# Side-chain choices for a minibinder against Sen15

The binder covers a largely nonpolar surface of the tRNA-splicing endonuclease subunit Sen15 from Hypocreales, made up of several strands, a helix and the neighbouring loops.

Target sequence: MPEQQTGGDAREGERRSVDNVTRTVMSNLQDQHDWTDIDIHEGQGFPRPLIRGLPPKRLYLHPDDQIEALAHERSTGEKLFQDPELEWVLAVHLIENWSLSRFAAVFDSIPQEPARRTKRFVLAAVHNDSTVVYYLMNEGMVKPRQN

Starting binder, 63 residues in three helices: SPATANMSRDQKRSLLANIKPFLDFIAELLKSGALKDKKDHAILKSHYDEEKAEWQEVAASLQ

In silico complex, binder last:
């Protein structure tokens, strides 16, 4: 009998569910993936809570920067050290209603970092109680195919 | 979708390329039957079908 949900109750349940998935991902990042400096960003300007945190190693290096790092290594014999960077993480339930437009709204909500070529975030999808899968979402320019 | 209309062509291409592995993962999950709850499976299937259609529509617009 579907009689226990009203508009206000549905919004409270949705907020609680989003908070729960966000905390699940925070724990997973800390305990399973050794992220540090983890914090939640929410409120005006954010479509939902986003996680900010520091992975233990660099997650993304733009291809142009990869070329420069390799050239540096060839000319000097030393690897160019690449510090990890704070990353944004969007935590979602696998079964919640997500969309391309929602991912676009997340990109709009995060700032363009001065040192970065494009915006990015990590999509963290919780698909059962014990499993979180991660995808890197980059708002980068896709180079046209050169024929 | 009206929400993706505000994105540049390059932003759309990037988003499509990055979400494709996620959509493919969901498709494999649905096919394998790993999501045991029948209602959750139906919900995920519905969302997948909608998002796959949106993905294809955006991809077609970029021809």
């Amino acid at each position: 009998m579907p009689e226990q949900q009203t508009g206000g109750d549905a919004r409270e349940g949705e907020r609680r569910s989003v908070d729960n998935v966000t905390r699940t991902v925070m724990s997973n990042l800390q305990d399973q993936h050794d992220w540090t400096d983890i914090d939640i960003h929410e409120g005006q300007g954010f479509p939902r809570p986003l996680i900010r945190g520091l992975p233990p190693k660099r997650l993304y290096l733009h291809p142009d920067d990869q070329i420069e790092a390799l050239a540096h290594e060839r000319s000097t014999g030393e690897k160019l050290f690449q510090d990890p960077e704070l990353e944004w993480v969007l935590a979602v339930h696998l079964i919640e209603n997500w969309s391309l437009s929602r991912f676009a709204a997340v990109f709009d909500s995060i700032p363009q970092e001065p040192a970065r070529r494009t915006k990015r975030f990590v999509l963290a999808a919780v698909h059962n109680d014990s499993t979180v899968v991660y995808y890197l979402m980059n708002e980068g320019m896709v180079k046209p195919r050169q024929n | 979708s009206p929400a993706t209309a505000n994105m540049s062509r390059d932003q759309k291409r990037s988003l499509l390329a990055n979400i494709k592995p996620f959509l493919d993962f969901i498709a494999e999950l649905l096919k394998s039957g790993a999501l045991k709850d029948k209602k959750d499976h139906a919900i995920l299937k519905s969302h997948y079908d909608e998002e796959k259609a949106e993905w294809q529509e955006v991809a077609a617009s970029l021809q």

All structures and binding outcomes here come from computation, not measurement. Each variant is compared with the parent, meaning the best design so far. Residues numbered up to 63 below are the binder's, and higher numbers are the target's.

## 1. N18→Y

What does N18→Y do in the binder's second helix?

It gives a predicted loss. N18 lies against target M137 and hydrogen-bonds to the backbone of N138, whereas the variant cannot be placed reliably on the target. The aromatic ring may be too large for this spot.

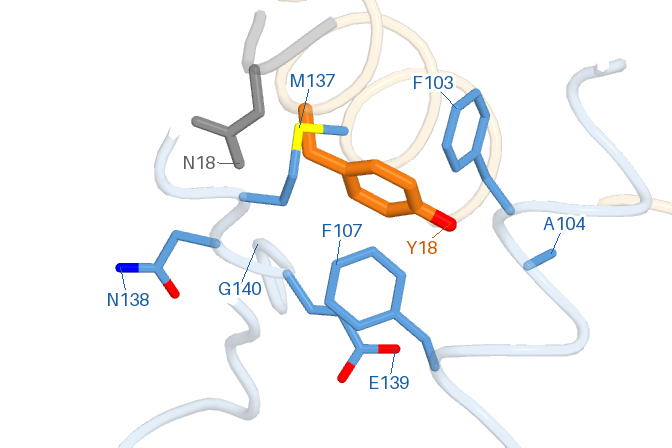
N18→Y near target F103, M137 and N138, with the old side chain gray, the new one orange and target residues blue. Only one of the repeated predictions is pictured each time, with dashes for its possible hydrogen bonds; a bond that most other predictions lack is treated as absent in the text.

## 2. D40→G and E51→D

How do D40→G and E51→D fare in the third helix?

The pair brings a predicted loss. In the parent, D40 touches target I95, while E51 meets S99 and hydrogen-bonds to the L100 backbone. The variant has no dependable bound model. Glycine may loosen the helix, or aspartate may fall short, but their effects cannot be separated.

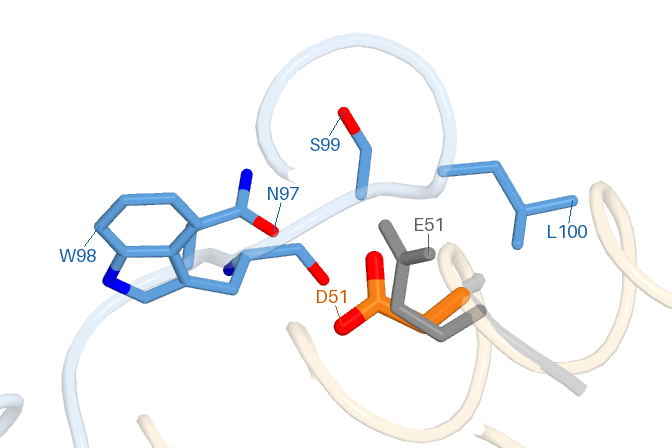
E51→D beside target N97, W98, S99 and L100.

## 3. E51→W

What follows from E51→W alone?

Predicted binding is about unchanged. Tryptophan gives up the hydrogen bond to target L100, keeps contact with S99, and reaches W98 and F103. The added packing may offset the missing bond. The starting design remains the parent.

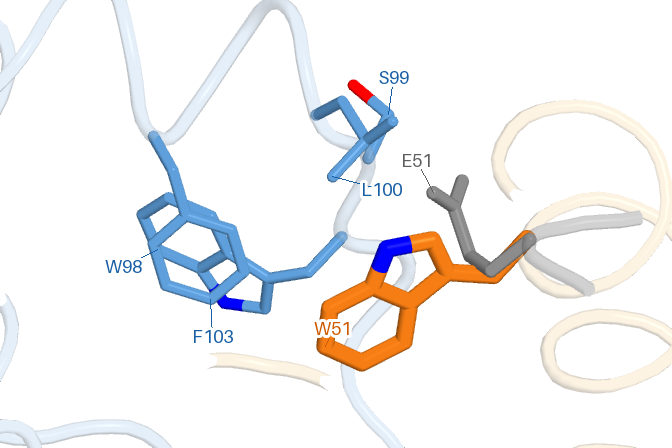
E51→W with target W98, S99, L100 and F103.

## 4. N18→S and L29→V

What happens when N18→S and L29→V shorten two second-helix side chains?

The result is a large predicted gain. S18 keeps the contact with target M137 and the bond to the N138 backbone, and V29 still rests on L94. Elsewhere, binder F25 reaches Y135 and binder L35 and D40 engage N128, while E51 loses its S99 contact and L100 bond. Smaller side chains may let the helix settle differently, though neither substitution can take sole credit. This variant becomes the parent.

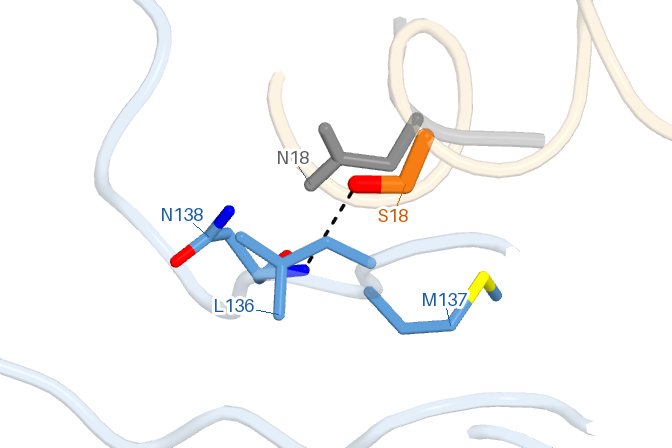
N18→S next to target L136, M137 and N138.

## 5. S14→Y and F25→I

How does the new parent respond to S14→Y and F25→I, both in the second helix?

It suffers a large predicted loss. S14 hydrogen-bonds to the backbone of target N138 and M141, whereas tyrosine spreads along N138 through V142 without either bond. F25 spans target L94, V133 and Y135, but isoleucine retains only Y135. Either the missing bonds or the reduced nonpolar cover could be responsible.

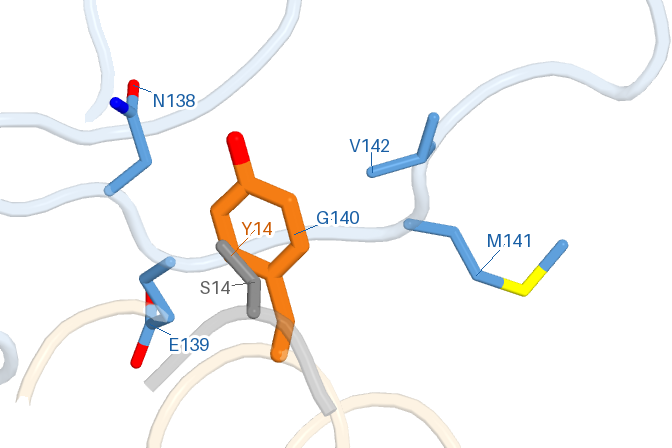
S14→Y along target N138 through V142.

## 6. L15→Y and E54→W

What is the effect of adding two aromatic residues, L15→Y and E54→W?

A large predicted loss follows. L15 and E54 meet target L100 from the second and third helices, and E54 also hydrogen-bonds to its backbone. The variant's placement is uncertain, so crowding around L100 is only a plausible explanation.

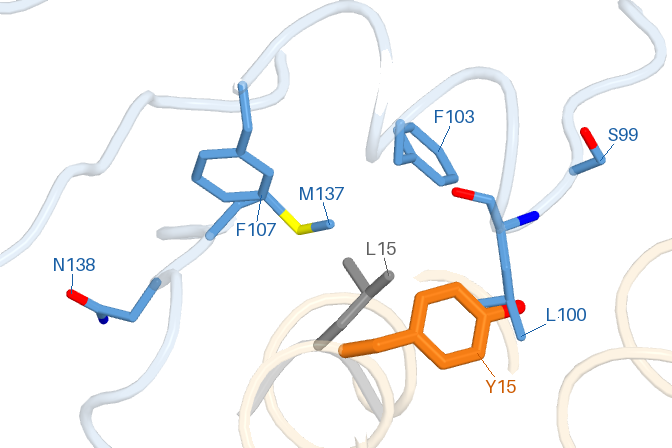
L15→Y, with the variant overlaid on the parent's pose, near target L100, F103, F107 and M137.

## 7. D10→S and E50→H

What comes of replacing two acidic residues through D10→S and E50→H?

This is a predicted loss. Second-helix D10 has no lasting target contact in this parent, and serine only grazes M141. Third-helix E50 brushes target N97, while histidine finds no regular partner. Binder H47 also loses its bond to the N97 backbone, which may matter, but the contacts at the substituted positions explain little.

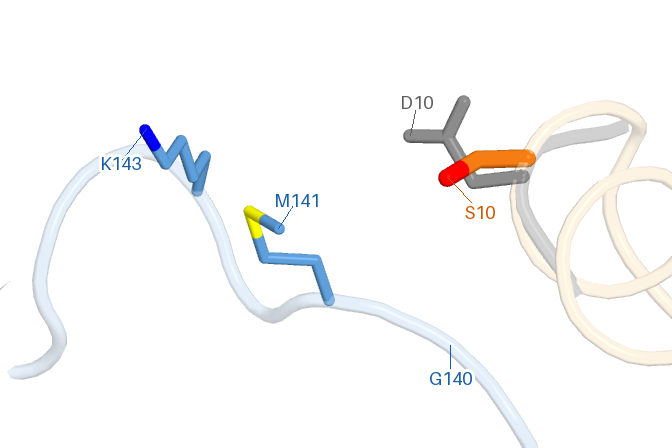
D10→S near target G140, M141 and K143.

## 8. T4→Y and D40→V

How does T4→Y in the first helix combine with D40→V in the third?

Together they produce a predicted loss. Tyrosine keeps T4's contact with target L100 and adds S101, while binder A3 shifts from S101 to A104. Valine cannot reproduce D40's hydrogen bond to N128 and only skims I95 and N128. Binder L35 also leaves N128, and H47 loses its N97 backbone bond. The lost polar contacts may outweigh the new packing.

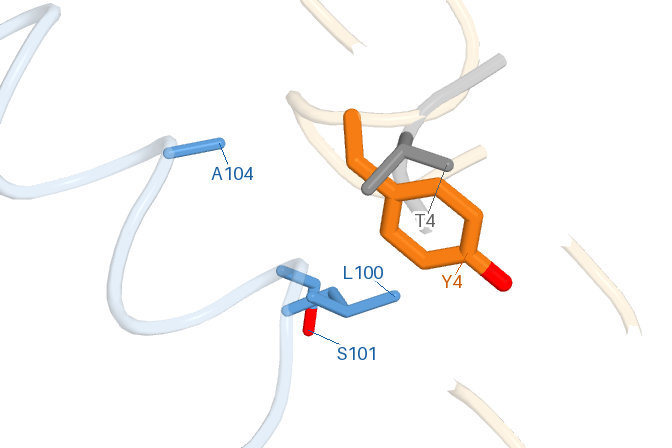
T4→Y beside target L100, S101 and A104.

## 9. L44→F

Does L44→F, exchanging one nonpolar residue for another in the third helix, change anything?

Yes, it causes a large predicted loss. L44 nestles against target L94 and I95, but no trustworthy bound arrangement emerges with phenylalanine. The wider, rigid ring probably fits this space poorly.

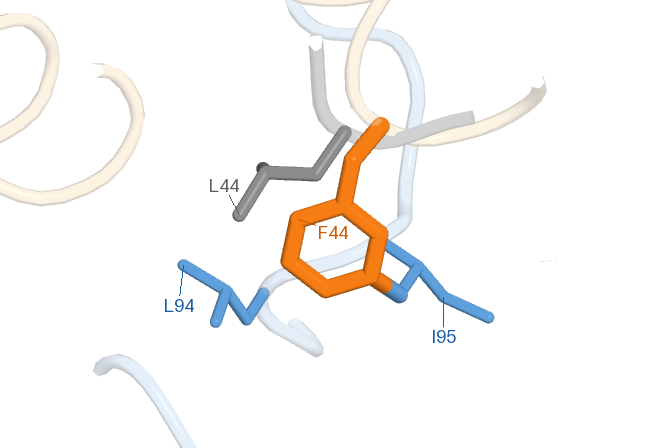
L44→F with target L94 and I95.

## 10. E51→T

Where does E51→T leave the design?

It stays about level in predicted binding. In this parent, E51 touches target W98 and hydrogen-bonds to its backbone, and threonine keeps the bond. Elsewhere, contacts are traded: binder F22 gains F103, for example, while F25 loses V133 and Y135. Taken with the tryptophan variant, this suggests that position 51 is fairly tolerant. The parent keeps E51.

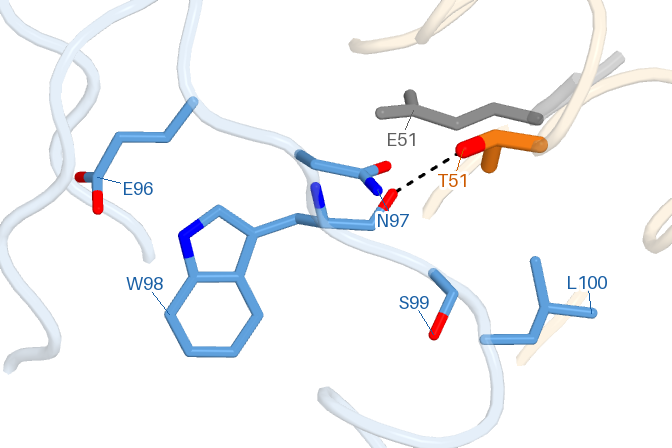
E51→T alongside target E96 through L100.

## 11. D40→I and H47→Y

What do D40→I and H47→Y do together in the third helix?

They lead to a large predicted loss. Isoleucine forfeits the hydrogen bond to target N128, which binder L35 also stops touching. H47 hydrogen-bonds to the backbone of target I95 and N97, whereas tyrosine lies along that loop with neither bond. Both positions lose polar contacts, so this variant alone cannot divide the blame.

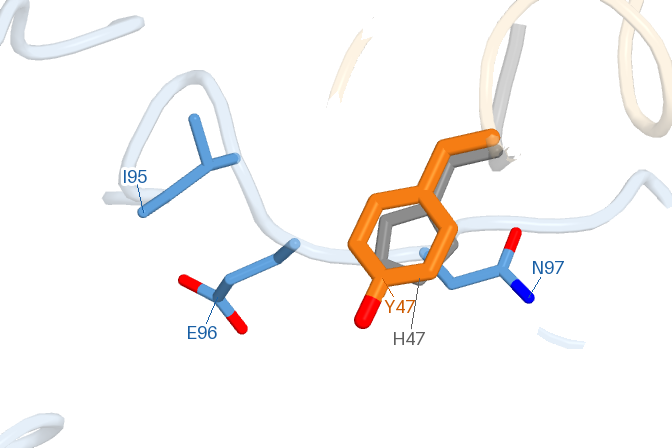
H47→Y beside target I95, E96 and N97.

## 12. R13→V and F25→L

How do the second-helix substitutions R13→V and F25→L compare with the parent?

The predicted loss is large. Neither arginine nor valine at position 13 holds a consistent target contact here. Leucine at 25 keeps target Y135 but loses L94 and V133, just as isoleucine does. This points to a need for the phenylalanine ring, although F25 is never changed alone and valine may also weaken the helix.

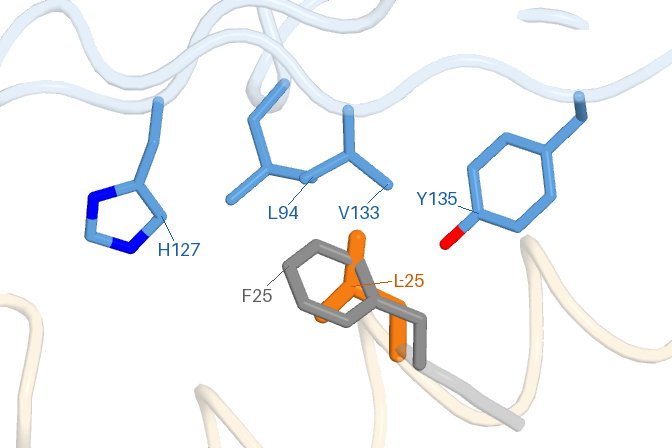
F25→L among target L94, H127, V133 and Y135.

## 13. I26→Q

What happens when I26→Q puts a polar side chain in the second helix?

It yields a predicted gain. Isoleucine simply leans on target L94, while glutamine keeps that contact and adds a hydrogen bond to the L94 backbone. Binder I43 also reaches I95, and F25 loses Y135. The new bond is the likely benefit, since even a nonpolar target residue offers polar backbone atoms. Q26 joins the parent.

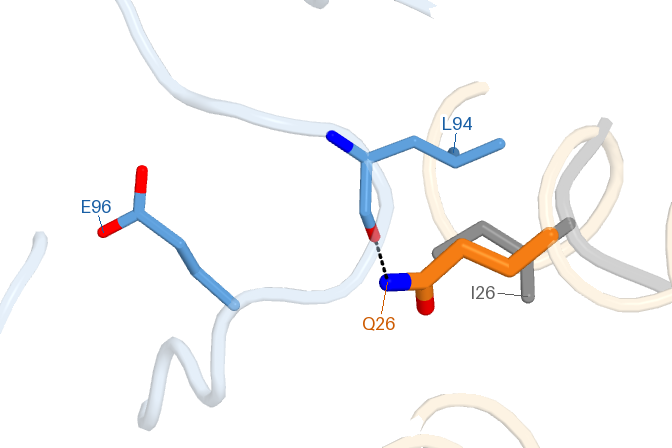
I26→Q near target L94 and E96.

## 14. H47→N

How does the design take H47→N?

There is no appreciable predicted change. Like histidine, asparagine hydrogen-bonds to the target I95 backbone and touches E96 and N97. It also bonds to N97, though no longer through that residue's backbone. A compact amide apparently does much the same job. The parent retains H47.

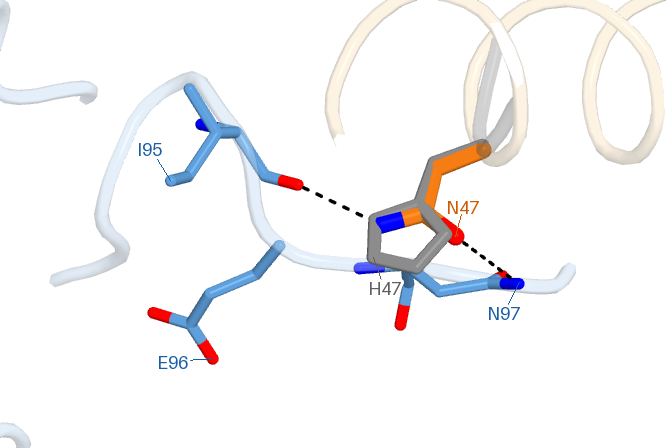
H47→N with target I95, E96 and N97.

## 15. I19→V and E54→D

What results from trimming one carbon each with I19→V and E54→D?

The outcome is a predicted gain. In the second helix, V19 touches target L100 and F103 as isoleucine does. In the third, D54 keeps the L100 contact and backbone bond but drops S99. Binder E51 gains N97, while L16 leaves L100, and L35 and D40 leave N128. These contacts do not clearly explain the gain or single out either substitution. Both are carried forward.

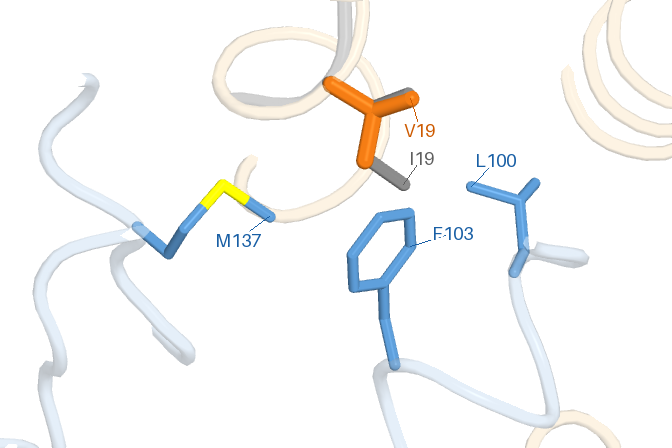
I19→V near target L100, F103 and M137.

## 16. H47→Y

What does H47→Y do on its own?

It brings a large predicted loss. Tyrosine again lies against target I95, E96 and N97 without histidine's backbone bonds, and binder V29 loses H127. Renewed contacts from binder L35 and D40 to N128 do not compensate. Since asparagine is tolerated here, hydrogen bonding to this loop appears to matter more than ring contact.

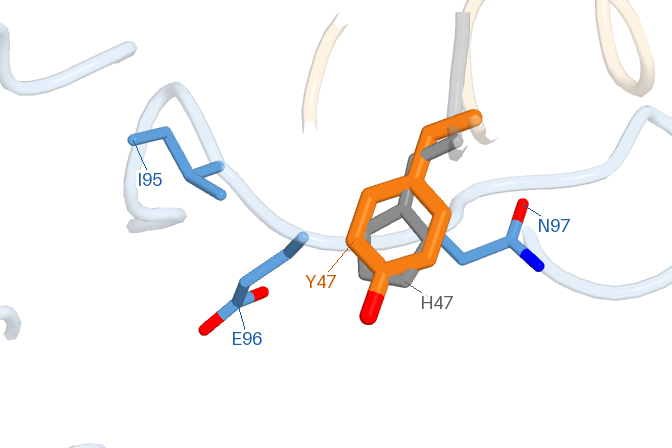
H47→Y along target I95, E96 and N97.

## 17. D40→Q

How does D40→Q, swapping an acid for a longer amide, affect the parent?

Predicted binding holds roughly steady. D40 touches target I95 in this parent, whereas glutamine hydrogen-bonds to N128. Binder L35 regains N128, but V29 loses H127 and H47 loses its N97 backbone bond. These changes may cancel out, and D40 stays.

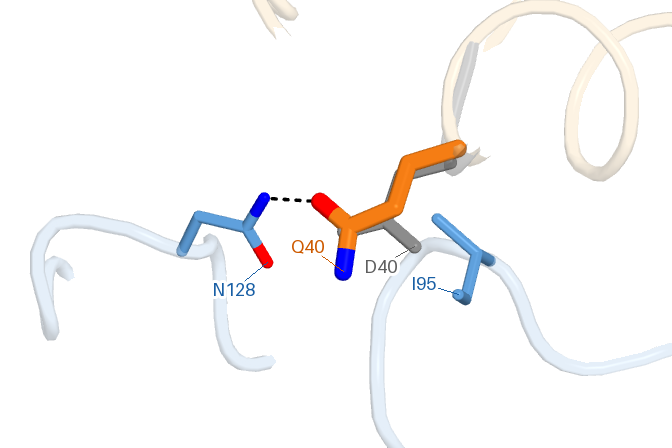
D40→Q with target I95 and N128.

## 18. F22→M and L44→F

What comes of pairing F22→M in the second helix with L44→F in the third?

The variant shows a large predicted loss. F22 covers target F103, L123, A125 and Y135, of which methionine keeps only F103. F44 still meets L94 and I95, but binder Q26 loses both its contact and its bond with L94, and F25 leaves V133. Because L44→F is damaging alone in an earlier parent, methionine's share is uncertain.

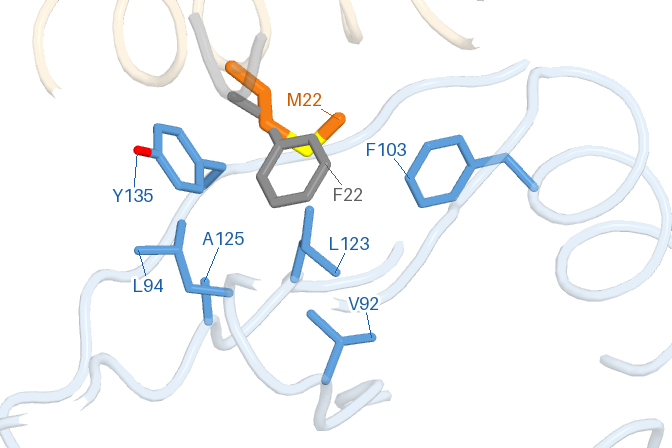
F22→M among target V92, L94, F103, L123, A125 and Y135.

## The best design and what Sen15 wants

Variant 15 ranks highest, with a large predicted gain over the start. It carries N18→S, I19→V, I26→Q, L29→V and E54→D.

Final sequence: SPATANMSRDQKRSLLASVKPFLDFQAEVLKSGALKDKKDHAILKSHYDEEKADWQEVAASLQ

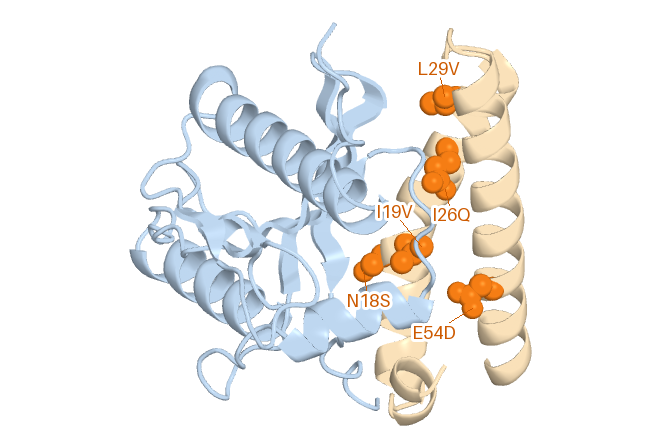
The whole final complex, with the target pale blue, the binder pale orange and side chains that differ from the start as orange spheres.

The predictions favor a nonpolar centre with closely matched side-chain sizes. Binder F22 and F25 lay aromatic rings over the target's strands, L15 and V19 meet target L100, and V29 and L44 meet target L94.

Around this centre, they favor polar side chains that hydrogen-bond to the target's backbone: serines at 14 and 18 for N138, glutamine at 26 for L94, histidine or asparagine at 47 for I95, and aspartate at 54 for L100. Binder positions 40 and 51 allow some variation, accepting glutamine at the former and threonine or tryptophan at the latter.

The clearest choices to avoid, as predicted, are tyrosine at 18 or 47 and phenylalanine at 44. Paired substitutions also argue, less directly, against bulky aromatics at 14, 15 and 54 and against removing the rings at 22 and 25.